# A nanobody against ThiS from Nocardiopsis

The target is the thiamine biosynthesis protein ThiS from Nocardiopsis.

Target sequence: MRVTVHLPGLLRADAGGAAHIPVEVSDGTGLGGVLDELTTRHPGLDRRIRDEQGRLRRYVNVFVNGDECRAIGGLAATVPEGADVRLLPSVAGG

Starting nanobody, numbered sequentially along the chain rather than by an antibody scheme: QVQLVESGGGLVQVGGSLRLSCVVSGSISGFGLMGWYRQAPGKRREMVADISYSGYTDYAGSVKGRFTISRDNAKKTSYLQMNNVKPEDTGVYYCRLRYGGVYWGQGTQVTVSS

The predicted pose of the binder on its target:
């Protein structure tokens, strides 16, 4: 299945300047698998997005078709075919 | 039940080559990130190579240019081609799958002899 990841300006340098990244994963892949595909392609993004235990950093917000992922299962959140996955990190210290 | 089965480990001379294989079997609904990790005696298990579902790769700096990871999604298999091996490559090599959860193989020994 295909999804599109949308990067905020602060993360684009770690993805070669890309604002929108198409990602191909197997059917039934959750948000964690989408991020695995993304961060294997762009390794510099992983430490910006997830901690050493593979959890989303507290100041990183991820939306799946407009739903904030922590409200719908976090990294286990269902990602439908053709979804828009938006990353919005906080730049404020908190 | 998901199982990862490594093969291809063994003894190899310095500067030689070895090819590791990992086959995923069992009932999983899809397929995700595959990788190879290794652990030498007295050291932490470390990443060697990852390959994403669509084929993007990432390598540890110590193996870049010498090792190549590949995959065959139809066979649910990953491969690690180890070229120009060095004594520091000695260790137990583990196959890893991330799909929903994390799955590990039992490991295969690679020993580089001088």
């Amino acid at each position: 299945m295909r999804v599109t990841v949308h990067l905020p300006g602060l993360l684009r340098a770690d993805a070669g300047g890309a604002a929108h990244i198409p990602v191909e994963v197997s059917d039934g892949t959750g948000l964690g698998g989408v991020l695995d595909e993304l961060t294997t392609r762009h390794p510099g993004l992983d430490r910006r997005i997830r901690d050493e235990q593979g959890r989303l950093r507290r100041y990183v917000n991820v939306f799946v078709n407009g739903d904030e992922c922590r409200a719908i299962g976090g990294l286990a959140a269902t990602v439908p075919e053709g979804a828009d996955v938006r990353l919005l990190p906080s730049v404020a210290g908190g | 039940q998901v199982q990862l089965v490594e093969s291809g480990g063994g003894l190899v001379q310095v500067g030689g080559s070895l090819r590791l294989s990992c086959v995923v079997s069992g009932s999983i609904s899809g397929f995700g990130l595959m990788g190879w990790y290794r652990q030498a005696p007295g050291k932490r298990r470390e990443m060697v190579a990852d390959i994403s579902y669509s084929g993007y790769t990432d390598y540890a700096g110590s193996v870049k240019g010498r090792f190549t990871i590949s995959r065959d999604n139809a066979k649910k298999t990953s491969y690690l081609q180890m070229n120009n091996v060095k004594p520091e490559d000695t260790g137990v090599y583990y196959c890893r799958l991330r799909y929903g959860g994390v799955y590990w193989g039992q490991g295969t020994q690679v020993t580089v002899s001088s």

Every structure here is a prediction, and every statement about binding is inferred from those predictions, with nothing measured.

## The aromatic residues of CDR2 and CDR3

Carrying Tyr56 to Trp and Tyr99 to Trp, the nanobody forms a predicted complex that appears more stable than the starting one. In CDR2, Tyr56 lies against the target's helical residues Thr40 and Arg41 and hydrogen bonds to Arg41. Trp56 keeps the packing but gives up the bond. In CDR3, Tyr99 rests on the target's Thr29 and hydrogen bonds to the backbone of Asp27, whereas Trp99 loses that bond and spreads over Ser26, Gly28 and Thr29 of the same loop.

Broader ring surfaces may be worth more here than the lost bonds, though this design cannot divide the credit between the substitutions. It becomes the template, the best design so far, on which new substitutions are made and judged.

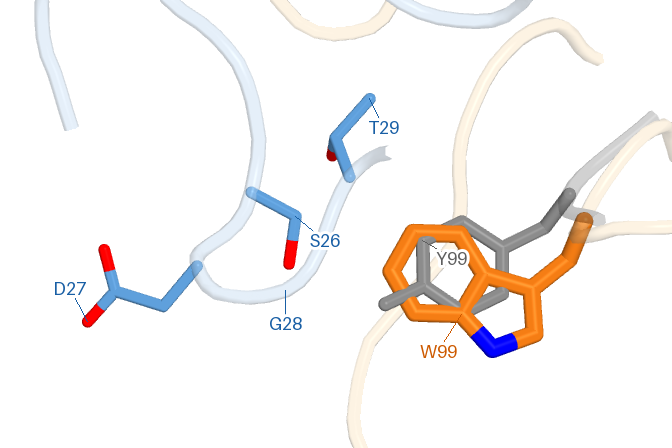
Tyr99 to Trp beside target residues Ser26, Asp27, Gly28 and Thr29, with the old side chain in gray, the new one in orange and the target's residues in blue. Throughout, dashed lines are the polar contacts of just the one model drawn; some don't hold up in repeat predictions, and the text doesn't count them.

Should the reversion Trp56 to Tyr be adopted, the target is predicted to be held more weakly. The tyrosine recovers its hydrogen bond to the target's Arg41 and still lies against Thr40 and Arg41, yet that is not enough. The larger indole probably covers the threonine methyl and the long arginine side chain better, while an exposed hydrogen bond gains little over bonding to water. Trp56 therefore contributes in its own right and stays in the template.

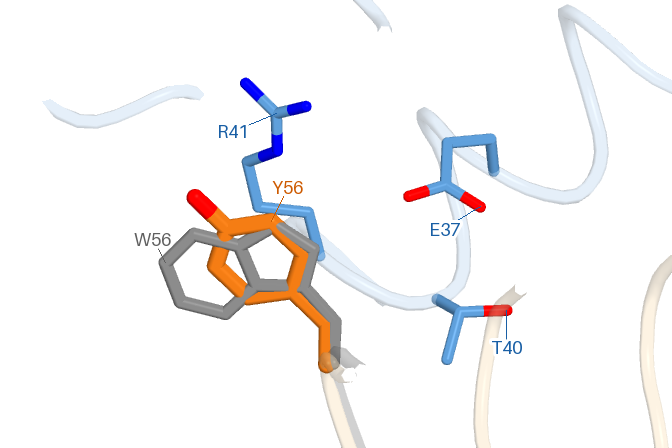
Trp56 to Tyr, shown with the target's Glu37, Thr40 and Arg41.

## Around the target's Asp36 and Glu37

Scoring Ser54 to Asn in CDR2 suggests much poorer binding, and the nanobody no longer settles into a reliable position on the target. In the template, Ser54 hydrogen bonds to the target's Glu37 through both its backbone and its hydroxyl. Asparagine can donate hydrogen bonds too, but its donor sits farther from the main chain, so I suspect it cannot reproduce this close grip on the carboxylate. Ser54 is kept.

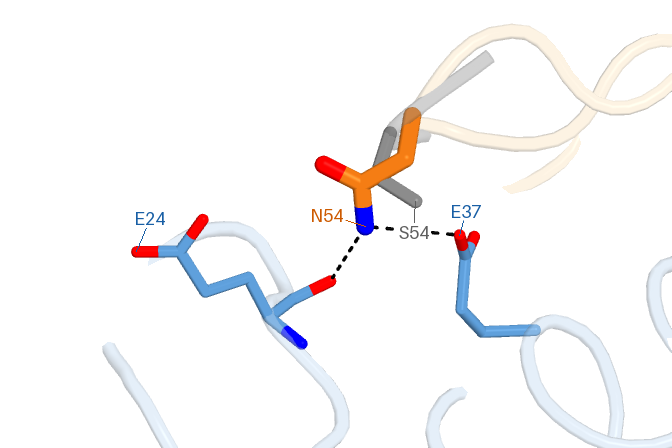
Ser54 to Asn, shown with the target's Glu24 and Glu37.

Taken on its own, Arg98 to Tyr in CDR3 appears to disfavor binding strongly, leaving no trustworthy model of the complex. Arg98 lies along the target's Asp36 and forms a salt bridge with it, while also coming close to the like charge of the target's Arg50. Tyrosine would remove that repulsion, but it would remove the salt bridge as well. The pairing with Asp36 seems to matter much more, and the template retains the arginine.

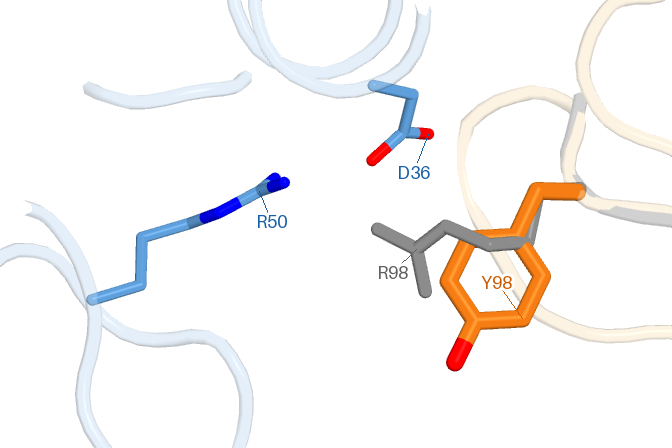
Arg98 to Tyr, laid onto the template's pose, with the target's Asp36 and Arg50.

Carrying Ser52 to Asn and Arg98 to Ala, the modeled complex appears far less stable than the template, and its geometry is uncertain. Ser52, in CDR2, normally hydrogen bonds to the target's Glu37 and fits against both Glu37 and Thr40. Asparagine may crowd that spot, while alanine at 98 can neither reach Asp36 nor answer its charge. Either substitution could be responsible, and neither is carried forward.

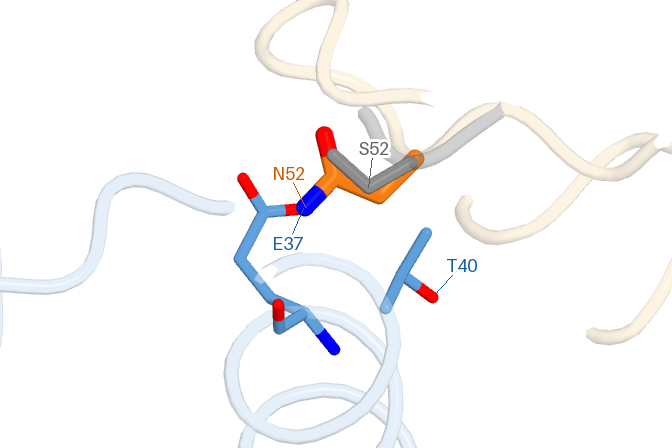
Ser52 to Asn, superposed on the template's pose, with the target's Glu37 and Thr40.

Should Leu33 to Tyr and Ser54 to Asn be adopted together, the target is expected to be held far more weakly, with no dependable docking. Leu33, in CDR1, sits against the target's Asp36 and Thr40, where a tyrosine would need more room. Asn54 already causes a loss of this kind alone, so all we learn about Tyr33 is that it does not rescue it. The template is unchanged.

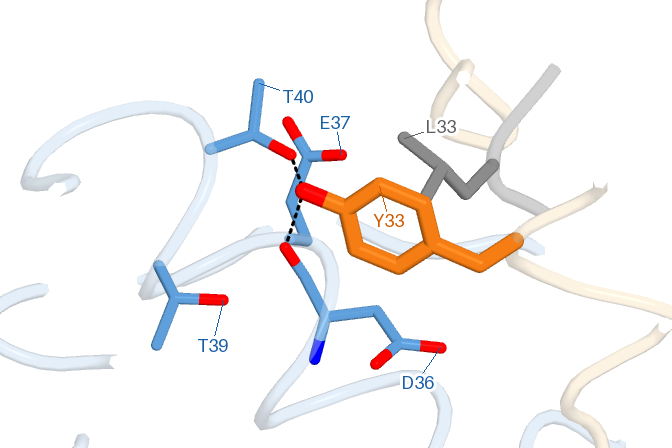
Leu33 to Tyr, shown with the target's Asp36, Glu37, Thr39 and Thr40.

Scoring Ser52 to Asp suggests a large loss of binding, and the prediction gives no clear placement for the nanobody. The serine hydroxyl is a natural hydrogen bond donor to the target's Glu37. An ionized aspartate cannot play that part, and it would bring a larger, negatively charged group up against another carboxylate. Both charge and size are plausible causes, and the template keeps Ser52.

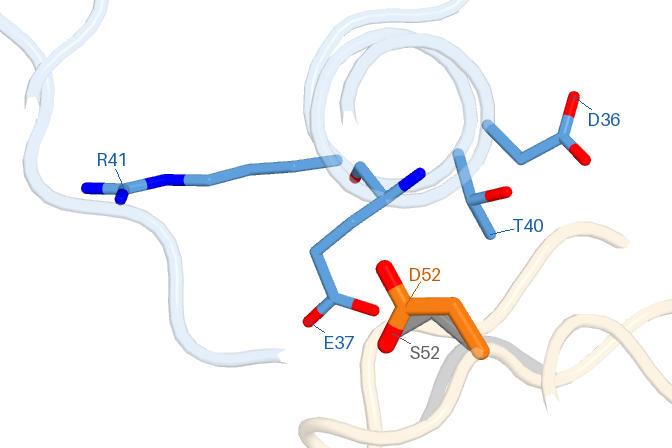
Ser52 to Asp, laid onto the template's pose, with the target's Asp36, Glu37, Thr40 and Arg41.

## Along the target's helix, from Asp36 to Pro43

Taken together, Trp56 to Gln and Asp58 to Trp appear to disfavor binding heavily, and no convincing complex emerges. The first substitution takes the ring off the target's Thr40 and Arg41. The second puts a bulky ring where CDR2's small Asp58 touches the target's Pro43. Tryptophan often stacks well on proline, but here moving the aromatic surface along the nanobody does not preserve the predicted interface. Both substitutions are dropped.

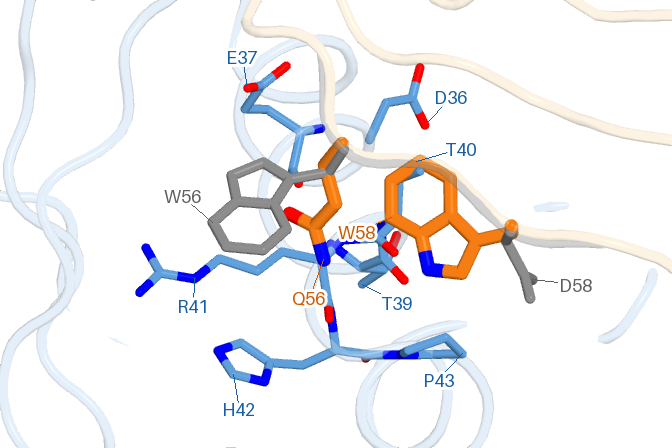
Trp56 to Gln and Asp58 to Trp, superposed on the template's pose, with the target's Asp36, Glu37, Thr39, Thr40, Arg41, His42 and Pro43.

Carrying only Trp56 to Gln, the predicted complex appears far less stable than the template and again lacks a well-defined arrangement. Glutamine is flexible and polar, with no broad face to lay over the target's Thr40 and Arg41. Position 56 now shows a trend, with tryptophan ahead of tyrosine and glutamine far behind, which I read as a need for flat aromatic surface. Since Gln56 is enough to cause the previous loss, the effect of Trp58 remains unknown. Trp56 stays.

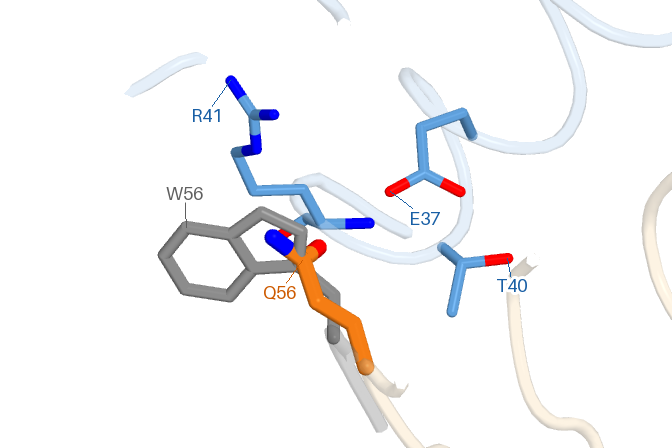
Trp56 to Gln, shown with the target's Glu37, Thr40 and Arg41.

Should Ser54 to Arg and Asp58 to Lys be adopted, the target is predicted to be held much more weakly, with no consistent mode of binding. Positive charge might seem suited to this acidic surface, but arginine at 54 replaces the short hydroxyl that bonds to the target's Glu37. Lysine at 58 also replaces the aspartate beside Pro43 and could repel the target's Arg41. The effects cannot be separated, although the loss agrees with a need for a small residue at 54. The template takes neither.

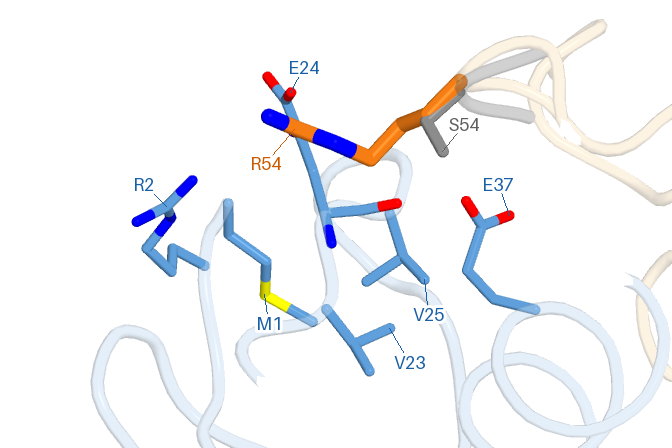
Ser54 to Arg, laid onto the template's pose, with the target's Met1, Arg2, Val23, Glu24, Val25 and Glu37.

Scoring Leu33 to Tyr by itself suggests far poorer binding, and the nanobody cannot be placed with any assurance. So the tyrosine is damaging even with Ser54 intact. Leucine fits against the target's Asp36 and Thr40, and a longer, rigid ring may hold the helix away from the neighboring contacts. The benefit of a larger aromatic at 56 evidently does not extend to 33, and the leucine is retained.

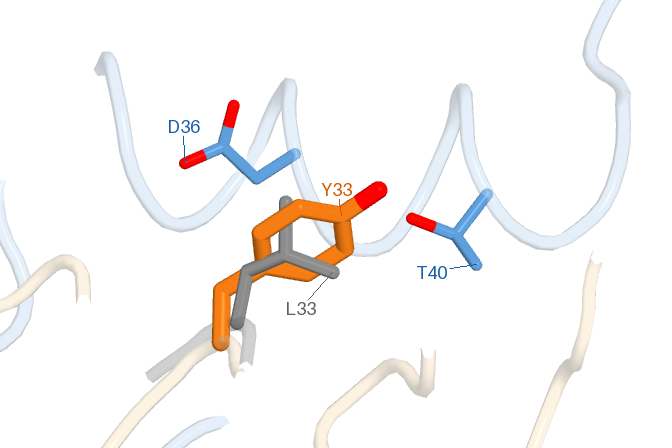
Leu33 to Tyr, superposed on the template's pose, with the target's Asp36 and Thr40.

Taken on its own, Asp50 to Val in CDR2 appears to be roughly neutral for binding. Aspartate and valine both only graze the target's Thr40, which may be why exchanging a charge for a nonpolar group matters so little. The nanobody's Leu33 also loses its contact with Thr40 in this model, without an evident net cost. The template keeps Asp50.

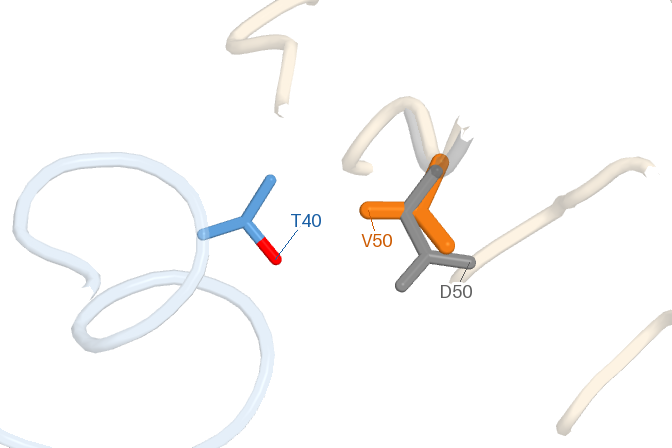
Asp50 to Val, shown with the target's Thr40.

## CDR1 and CDR2 across the target's loop and helix

Carrying Phe31 to Gln and Ser52 to Glu, the computed complex appears far less stable than the template and has no credible geometry. Phe31, in CDR1, makes only a glancing contact with the target's Ser26 in the template's model. Glutamate at 52 would remove the hydroxyl that bonds to the target's Glu37 and set a like charge beside it. Given the result with aspartate, I suspect Glu52, but Gln31 is not tested separately. Neither is kept.

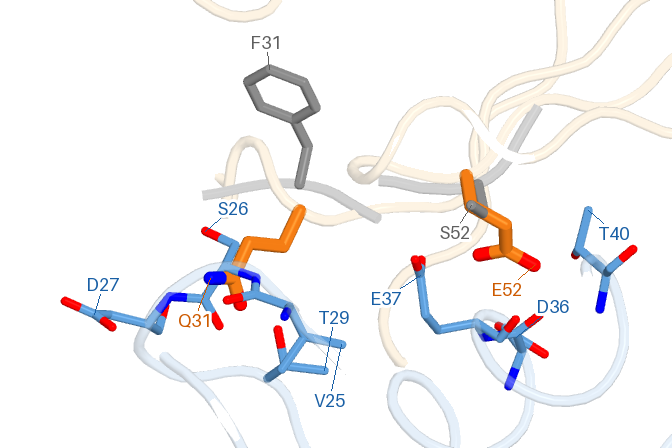
Phe31 to Gln and Ser52 to Glu, laid onto the template's pose, with the target's Val25, Ser26, Asp27, Thr29, Asp36, Glu37 and Thr40.

Should Asp58 to Asn be adopted, the target is predicted to be held more tightly. The aspartate simply rests against the target's Pro43, whereas the asparagine trades that contact for a hydrogen bond to the backbone of Thr40. The two side chains are almost the same size, but the amide can donate to a backbone carbonyl, which a carboxylate cannot. Shedding a negative charge near an acidic target may also help. This design becomes the template.

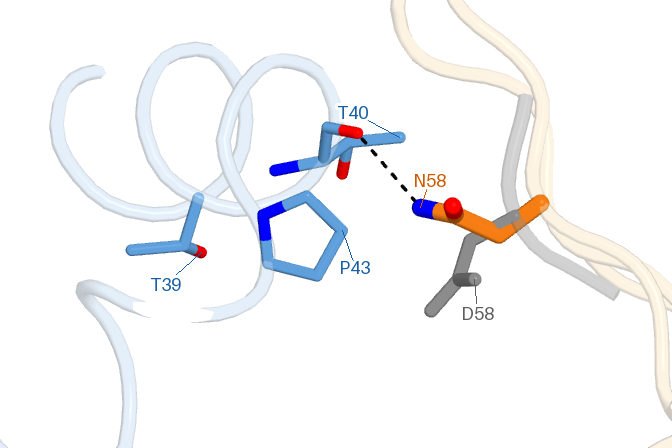
Asp58 to Asn, shown with the target's Thr39, Thr40 and Pro43.

Scoring Phe31 to Leu suggests better binding to the target. In the current template, residue 31 hydrogen bonds through its backbone to the target's Ser26, and it does the same after the substitution, so the contacts do not explain the gain. The smaller side chain might let CDR1 settle more comfortably, but that is conjecture. Leu31 joins the template.

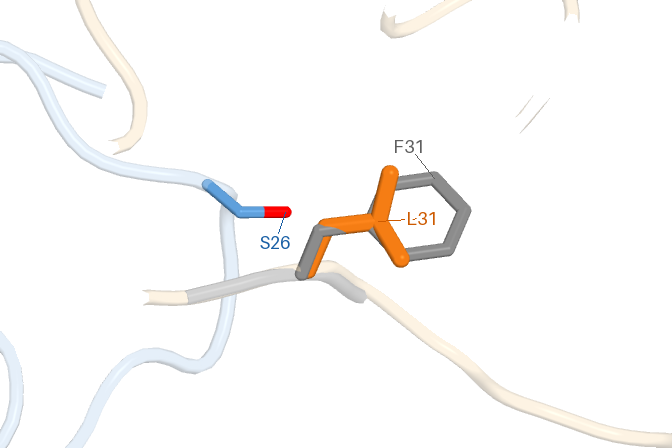
Phe31 to Leu, shown with the target's Ser26.

Taken together, Ser52 to Thr and Trp56 to Tyr appear to disfavor binding strongly, and the docking becomes unreliable. Threonine keeps a hydroxyl for the target's Glu37 but adds a methyl where serine already fits against Glu37 and Thr40. Tyrosine offers Thr40 and Arg41 a smaller ring. On an earlier template, Tyr56 alone gave a more moderate loss and kept its contacts, so crowding at 52 probably contributes, although Thr52 is not isolated. The template stands.

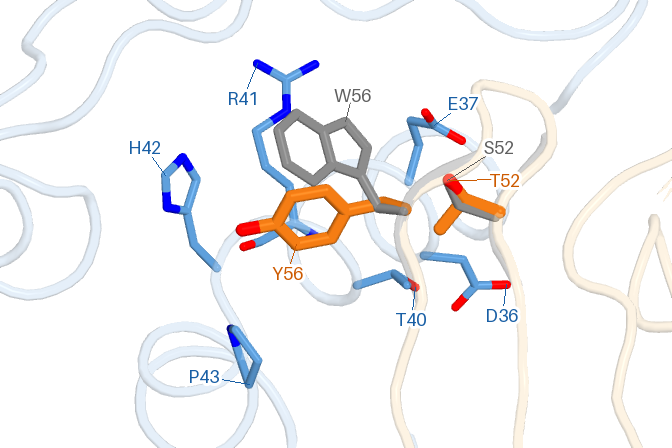
Ser52 to Thr and Trp56 to Tyr, superposed on the template's pose, with the target's Asp36, Glu37, Thr40, Arg41, His42 and Pro43.

Carrying Ser29 to Thr in CDR1, the predicted complex appears about as stable as the template. Serine brushes the target's Ser26 and Asp27, and threonine brushes only Asp27. At the rim of the interface, an extra methyl presumably has little to pack against or collide with. The substitution is not carried forward.

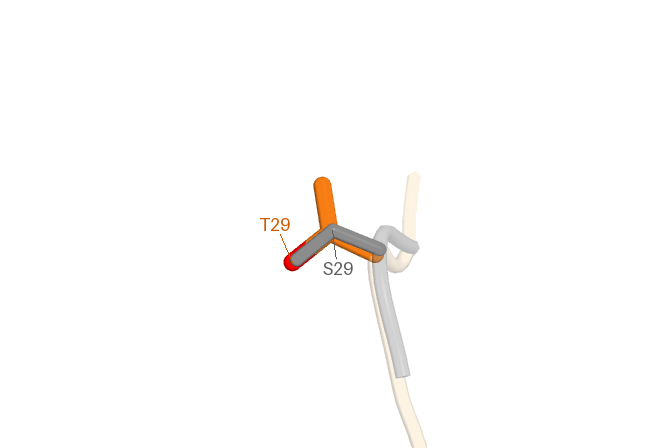
Ser29 to Thr, with no target residue close enough to be drawn.

## The interface as a whole

The best design combines Phe31 to Leu, Tyr56 to Trp, Asp58 to Asn and Tyr99 to Trp. It is predicted to bind far better than the starting nanobody, and its interface is modeled with confidence.

Final sequence: QVQLVESGGGLVQVGGSLRLSCVVSGSISGLGLMGWYRQAPGKRREMVADISYSGWTNYAGSVKGRFTISRDNAKKTSYLQMNNVKPEDTGVYYCRLRWGGVYWGQGTQVTVSS

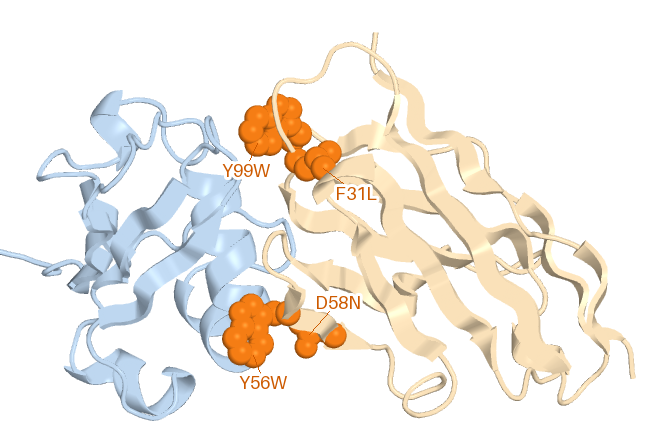
The whole final complex, with the target in pale blue, the nanobody in pale orange and the side chains that differ from the start as orange spheres.

The predictions favor a binder that meets the acidic residues of the ThiS helix with closely fitted partners. The target's Glu37 is held by the small hydroxyls of Ser52 and Ser54 and by the backbone of Tyr53 and Ser54. Its Asp36 pairs with Arg98, which is favored despite the nearby target Arg50, and Leu33 supplies a medium-sized aliphatic contact with Asp36 and Thr40. Farther along, the models prefer a large aromatic at 56 over Thr40 and Arg41, and a neutral amide at 58 for the Thr40 backbone.

On the target's adjoining strand and loop, Tyr53 covers Glu24 to Ser26, though it is never varied. Trp99 lies over Ser26, Gly28 and Thr29, but its own contribution is not established. Leucine is preferred to phenylalanine at 31, while positions 29 and 50 tolerate the substitutions tried with little predicted effect.

The predictions argue against enlarging either serine beside Glu37, placing a negative charge at 52, putting a bulky ring at 33, losing the positive charge at 98, or giving up aromatic surface at 56.